# Nanobody design against an ABM domain-containing protein

The target is an ABM domain-containing protein from Sordariomycetes.

Target sequence: MSASKPELAFQVTIHLAPEDVDKFLEISRPAFERIKSEPGLTFFELYRSPEDPGALSWSEKWTESIEYILQEHVNKDYMKEYLAATEPMFTKPREVKFLNPIGPPFYYQKA

Starting nanobody, numbered sequentially along the chain: DVQLQESGGGLVQAGGSLRLSCAASGSISDFFLVGWWRQAPGKEREFVARITSRGSTRLADSVKGRFTISIDSAENTLALQMNRLKPEDTAVYYCFALGSRLYWGQGTQVTVSS

Modelled complex:
Amino acid sequence: MSASKPELAFQVTIHLAPEDVDKFLEISRPAFERIKSEPGLTFFELYRSPEDPGALSWSEKWTESIEYILQEHVNKDYMKEYLAATEPMFTKPREVKFLNPIGPPFYYQKA
Amino acid sequence: DVQLQESGGGLVQAGGSLRLSCAASGSISDFFLVGWWRQAPGKEREFVARITSRGSTRLADSVKGRFTISIDSAENTLALQMNRLKPEDTAVYYCFALGSRLYWGQGTQVTVSS
Repeated sequence: MSASKPELAFQVTIHLAPEDVDKFLEISRPAFERIKSEPGLTFFELYRSPEDPGALSWSEKWTESIEYILQEHVNKDYMKEYLAATEPMFTKPREVKFLNPIGPPFYYQKA
Repeated sequence: DVQLQESGGGLVQAGGSLRLSCAASGSISDFFLVGWWRQAPGKEREFVARITSRGSTRLADSVKGRFTISIDSAENTLALQMNRLKPEDTAVYYCFALGSRLYWGQGTQVTVSS
């Protein structure tokens, strides 16, 4: 393992029937709690869409590469369970954008 | 505590049909949704179809128009009718049920020969 790792961000949007949003949160909660113990995860926040009540989005930031996410992280047992349980709930395929943080001054979080 | 058992797999020629069944030890209608995943050798598993307790169905694009999913409440079984089978449908098919957690069957082999 090198002394530094690339910074990666990605944004996910999923599409549910509006009445299934609460069930998704229930089913997905163990995975969202478990991911907090991943040493590479540095940020996570889940959002609801005000215009589309069945759409949920979230952002993640990692000190890992896109290759690690696609080849290792998503194949962990808890991730496979999460994907198998939640993907059947989607009304269309998830959307994912892989991004690189620009860094200061275009980052701010108030304490 | 919930057990799922698939049946109906086998060998069939391309263009043929098979009907898979999944029996549950508990009431199948008590789950939020039930359905099928499949996995071909050396490939990632692939969602196939699911039906909710209210009867809403969704099928993967790769099987839409060829497969039909249904629940027989009287027999307490989930069924997958597979028509116009193609060699790429060859896989182990797993029944699943989603309630407070995810339950899996042991799988049934479907092999479609050309």

All structures and binding effects here are computed rather than measured, and they may be mistaken.

## The CDR loops around target I27 and P88

The first mutant carries L98M in CDR3, where the leucine rests against target I27 and A85. It is predicted to bind worse than the starting design, which remains the incumbent, the best design so far. No reliable pose emerges, but a branched leucine may fill this nonpolar spot better than a flexible methionine.

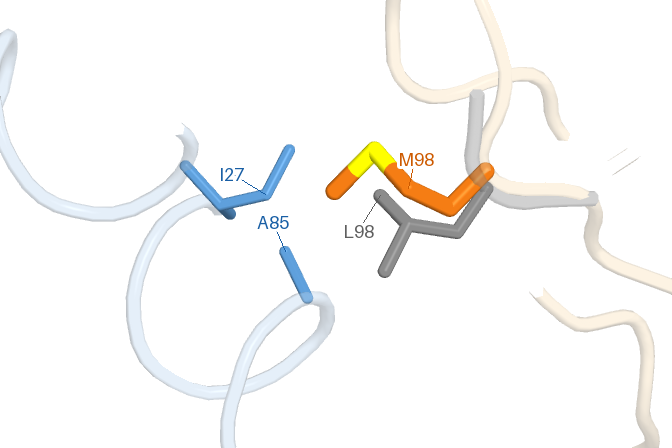
L98M overlaid on the incumbent's pose near target I27 and A85, with the old side chain gray, the new one orange and target residues blue. In every panel, a dashed line is a polar contact in that particular model; the text counts only contacts that most of the models share.

F32R/F96L replaces two aromatic rings: F32 in CDR1 lies against target D20, K23 and M89, and F96 in CDR3 meets target P88. The predicted effect is negative. The mutant's placement is uncertain, and either swap could be responsible, since one brings positive charge near target K23 and the other offers less surface to the proline.

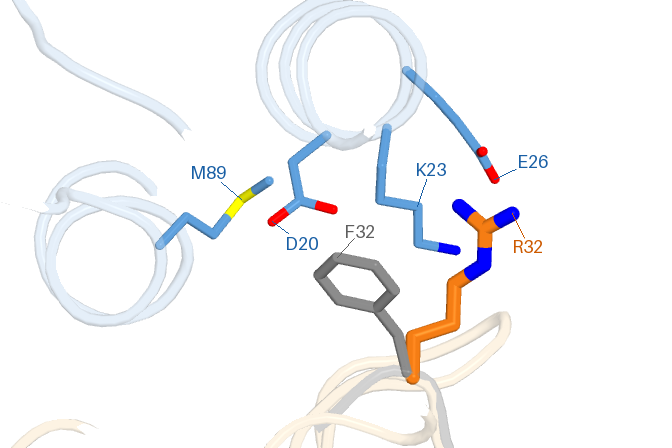
F32R laid onto the incumbent's pose, with target D20, K23, E26 and M89.

R50P alters a CDR2 arginine that touches target P88 and hydrogen-bonds to its backbone. This mutant is predicted to bind worse, and has no dependable pose. Proline cannot donate that hydrogen bond, and it may also distort the nanobody's strand.

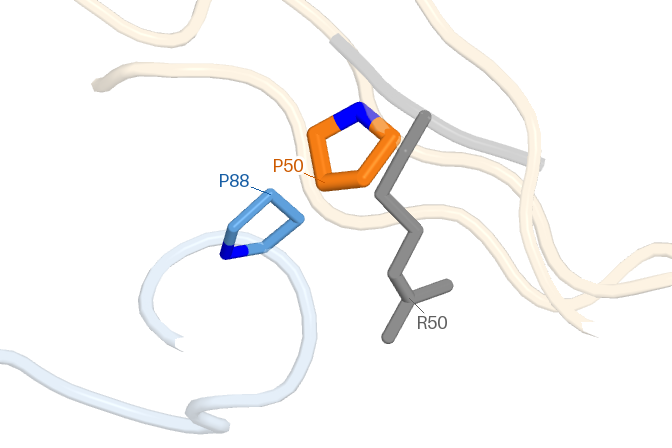
R50P overlaid on the incumbent's pose beside target P88.

L33F/R50D pairs another swap at that arginine with one at L33, a CDR1 residue that also contacts target P88. Predicted binding falls. The pose is unresolved, leaving two plausible causes: aspartate cannot donate a hydrogen bond to a backbone carbonyl, and phenylalanine may crowd the proline.

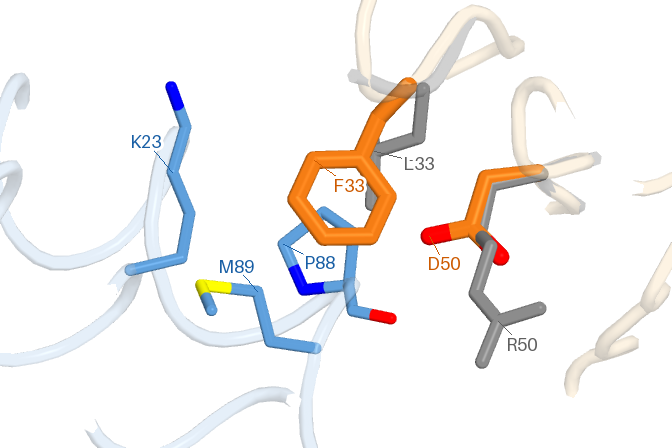
L33F/R50D superimposed on the incumbent's pose, with target K23, P88 and M89.

In L33I/F96L, both original side chains lean on target P88, and both replacements are hydrophobic. The effect on predicted binding is negative. The model cannot place this mutant with confidence. The fit around the proline may depend on shape as well as hydrophobicity, though the two swaps cannot be separated here.

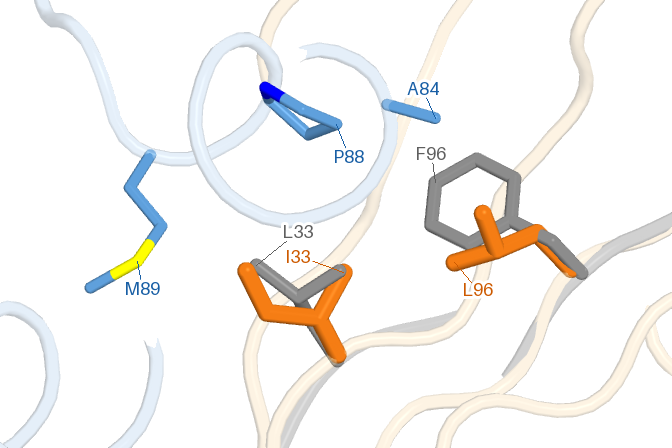
L33I/F96L laid onto the incumbent's pose near target A84, P88 and M89.

F32R/R50F exchanges the ring beside target D20, K23 and M89 for an arginine, and the arginine bonded to target P88 for a ring. The mutant is predicted to bind worse. Its pose is unreliable, but phenylalanine has no donor for the backbone bond, and position 32 may again miss its flat packing surface.

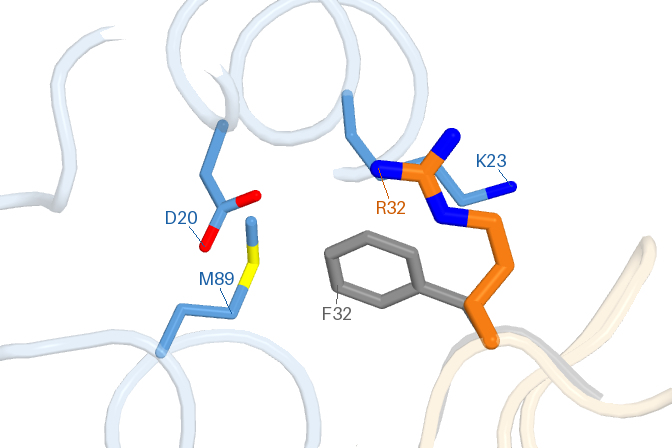
F32R overlaid on the incumbent's pose, with target D20, K23 and M89.

L33F/R58K changes the leucine on target P88 together with CDR2's R58, which touches target F90 and hydrogen-bonds to the backbones of target E87 and F90. The predicted effect is negative, with no trustworthy pose. Lysine keeps the charge but may not bridge two backbone sites as arginine's broad guanidinium group does. The larger residue at 33 could also be responsible.

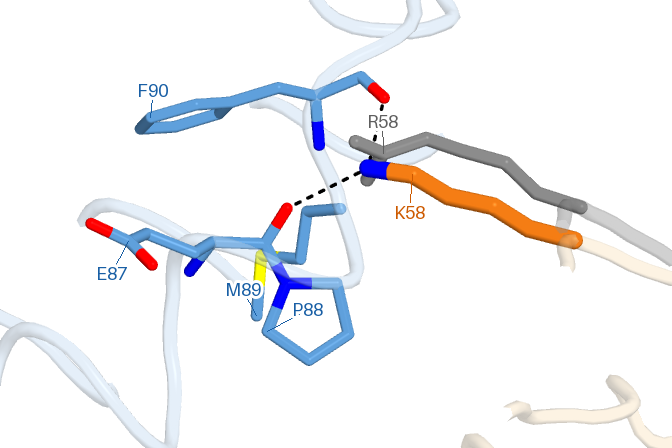
R58K beside target E87, P88, M89 and F90.

F32W enlarges the ring that contacts target D20, K23 and M89. Tryptophan here is predicted to bind worse, so the starting design is still the incumbent. The complex is too uncertain to read, although the result suggests that an aromatic side chain must also be the size that fits.

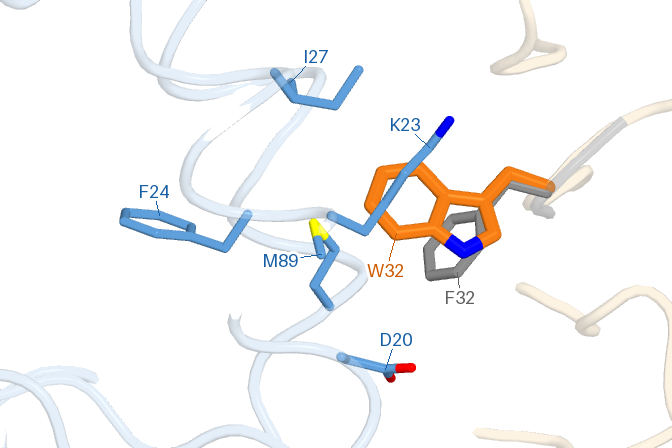
F32W superimposed on the incumbent's pose among target D20, K23, F24, I27 and M89.

## CDR3 along the target helices

S100R lengthens a CDR3 residue that only grazes target E26 and I27. The predicted effect is positive, and this mutant becomes the incumbent. The arginine makes only glancing contact with target I27 and shows no salt bridge to target E26, so the contacts do not explain the gain.

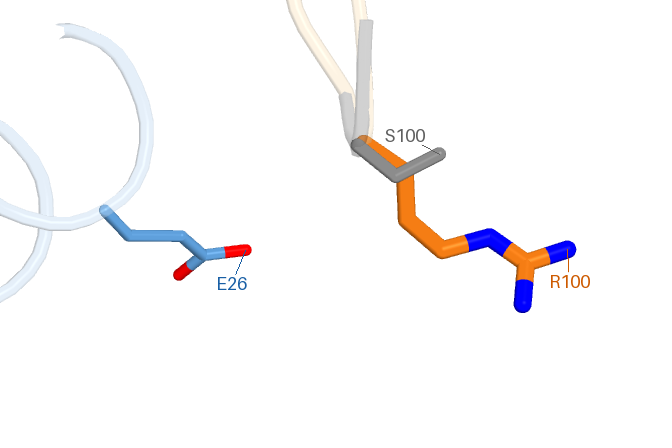
S100R near target E26.

G99D/L102I changes two more CDR3 positions. G99 hydrogen-bonds through its backbone to target K23, while L102 sits against target E81, A84 and A85. The mutant is predicted to bind much better, and both swaps are carried forward. D99 keeps the backbone bond, and I102 meets the same target residues as the leucine. A negative charge near target K23 may help, as may a loop stiffened by losing glycine and gaining a β-branched residue. Neither swap can be credited alone.

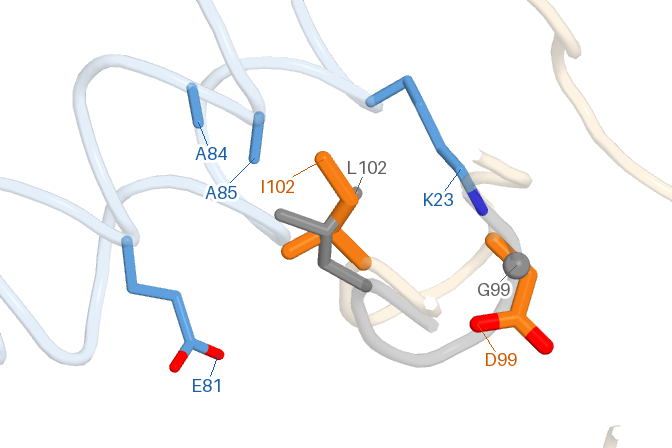
G99D/L102I with target K23, E81, A84 and A85.

L98W puts a large aromatic residue in place of the leucine touching target I27 and A85. Its predicted effect is strongly negative, and no convincing pose remains. Together with L98M, this suggests a confined site suited to leucine's size and branching.

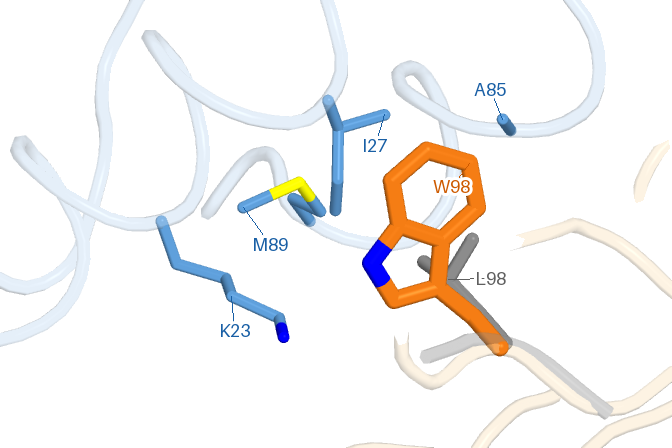
L98W laid onto the incumbent's pose, with target K23, I27, A85 and M89.

## The target surface from E81 to T91

R58M removes the charged group that hydrogen-bonds to the backbones of target E87 and F90, from a side chain that also touches F90. The mutant is predicted to bind worse than the incumbent. Methionine merely brushes target P88, F90 and T91, and the hydrogen bonds are gone. A long side chain is apparently not enough without donors at its tip.

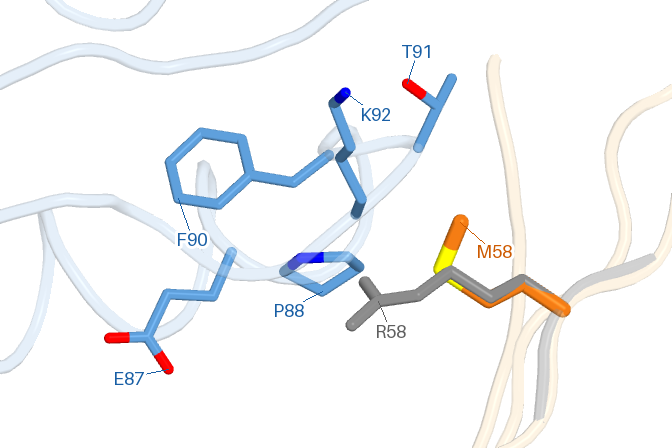
R58M near target E87, P88, F90, T91 and K92.

L33Y substitutes tyrosine for the CDR1 leucine next to target P88. Predicted binding is much worse. The tyrosine still touches target P88 and now reaches target M89 too, so lost contact does not account for the drop. Its bulk may strain the fit, which would agree with the two mutants containing L33F.

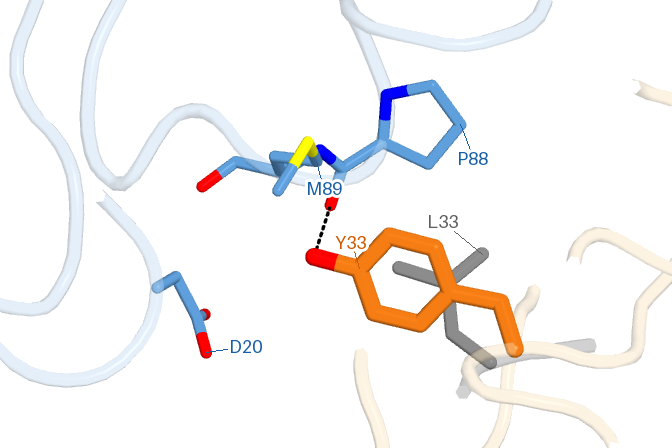
L33Y beside target D20, P88 and M89.

R58Q offers a neutral amide in place of the arginine bonded to the main chain of target E87 and F90. The predicted effect is strongly negative, and the pose cannot be trusted. Glutamine can donate hydrogen bonds, but it is shorter and uncharged. Taken with the lysine and methionine mutants, this points to a need for both arginine's reach and its spread of donors.

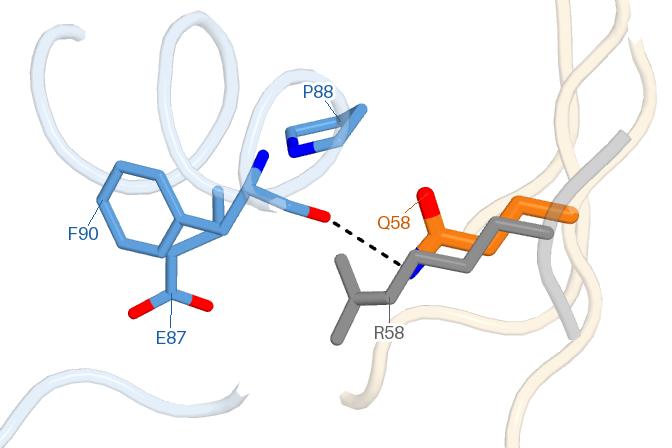
R58Q with target E87, P88 and F90.

I102Y replaces the CDR3 isoleucine lying on target E81, A84 and A85. This mutant is predicted to bind much worse, and the incumbent stays. No firm pose is available. The small target alanines probably let the loop approach the helix closely, leaving little room for tyrosine.

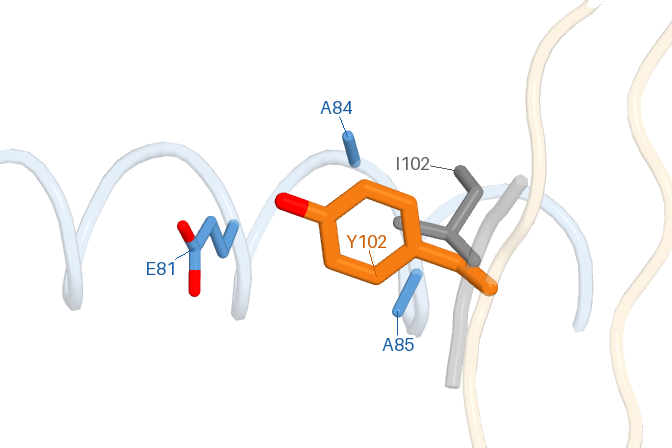
I102Y beside target E81, A84 and A85.

## CDR1 and the CDR3 tip

L33I/R100D reshapes the leucine on target P88 and reverses the charge of a residue that now skims target E26 and I27. The predicted effect is positive, and the mutant takes over as incumbent. I33 touches both target P88 and M89, while D100 has only faint contact with target K23 and I27. Elsewhere, the nanobody's D99 gains a salt bridge to target K23 and its R54 comes against target E19. Its R45 loses contact with target K80, including a hydrogen bond to that residue's backbone.

These changes suggest a small shift of the whole nanobody, which cannot be assigned to either swap. Both charges at position 100 have now appeared in improved designs, so no simple charge preference follows. The result also casts suspicion on F96L in the earlier L33I/F96L mutant, although the background differs.

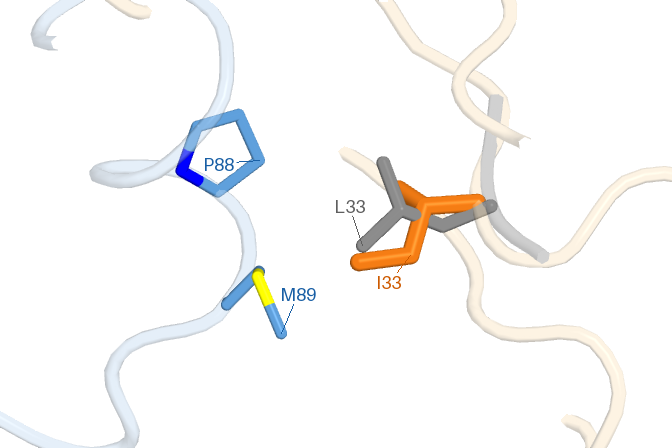
L33I beside target P88 and M89.

F32I/R101E changes the ring against target D20, K23 and M89, and the CDR3 arginine that forms a salt bridge with target E81. The mutant is predicted to bind much worse and has no reliable placement. Glutamate would face a like charge, and isoleucine offers less surface than phenylalanine, so either swap could contribute.

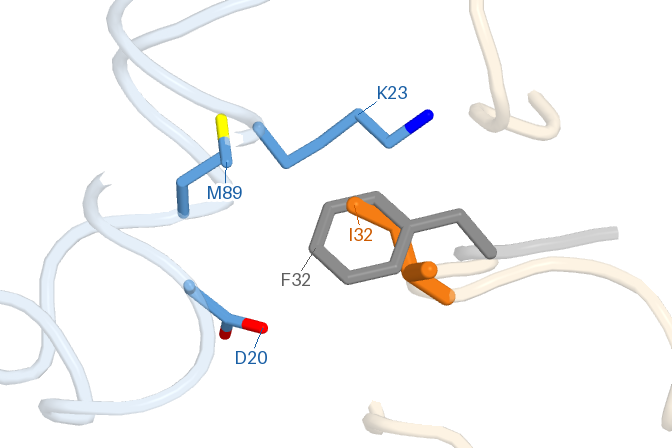
F32I near target D20, K23 and M89.

F32I/D100T removes the same ring along with the aspartate that lightly touches target K23 and I27. Again the predicted effect is strongly negative, with the pose left uncertain. F32I is common to both of these mutants and replaces a well-packed residue, making it the likelier cause, though it is never tested alone.

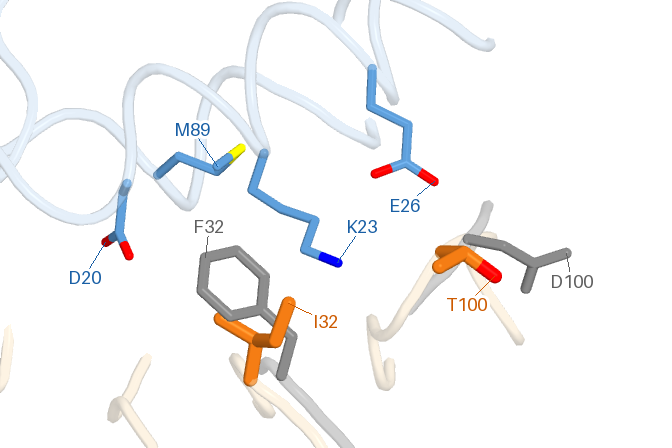
F32I/D100T with target D20, K23, E26 and M89.

## What the target wants

The best design overall carries L33I/G99D/S100D/L102I relative to the start. It is predicted to bind much better than the starting nanobody, with a confidently modelled interface.

Final sequence: DVQLQESGGGLVQAGGSLRLSCAASGSISDFFIVGWWRQAPGKEREFVARITSRGSTRLADSVKGRFTISIDSAENTLALQMNRLKPEDTAVYYCFALDDRIYWGQGTQVTVSS

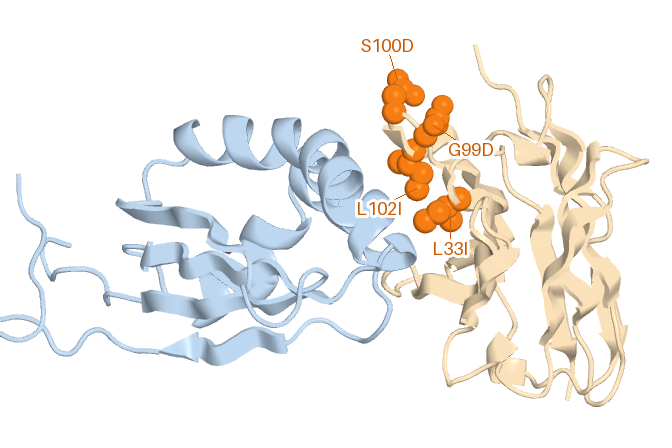
The final complex, with the target pale blue, the nanobody pale orange and the side chains that differ from the start as orange spheres.

The predictions favor a close-fitting hydrophobic surface around target A84, A85, P88 and M89. On the nanobody, that means phenylalanine at 32, leucine at 98 and compact aliphatic residues at 33 and 102, both isoleucine in the best design. Its F96 rests on target P88 and is worth keeping, though it is only changed in pairs. Framework residues W37, F47 and W104 complete this surface and are untested.

Around that core, the predictions favor arginines at nanobody positions 50 and 58, which hydrogen-bond to the target backbone at P88 and at E87 and F90, respectively. The final model also pairs complementary charges: the nanobody's D99 with target K23, its R101 with target E81, and its R54 with target E19 and D20. None of these salt bridges is tested in isolation. Nanobody position 100 makes little contact and accepts either charge.

The predictions argue against large aromatics at nanobody positions 33, 98 and 102, against methionine at 98, and against replacing F32, R50 or R58, even with a chemically similar residue.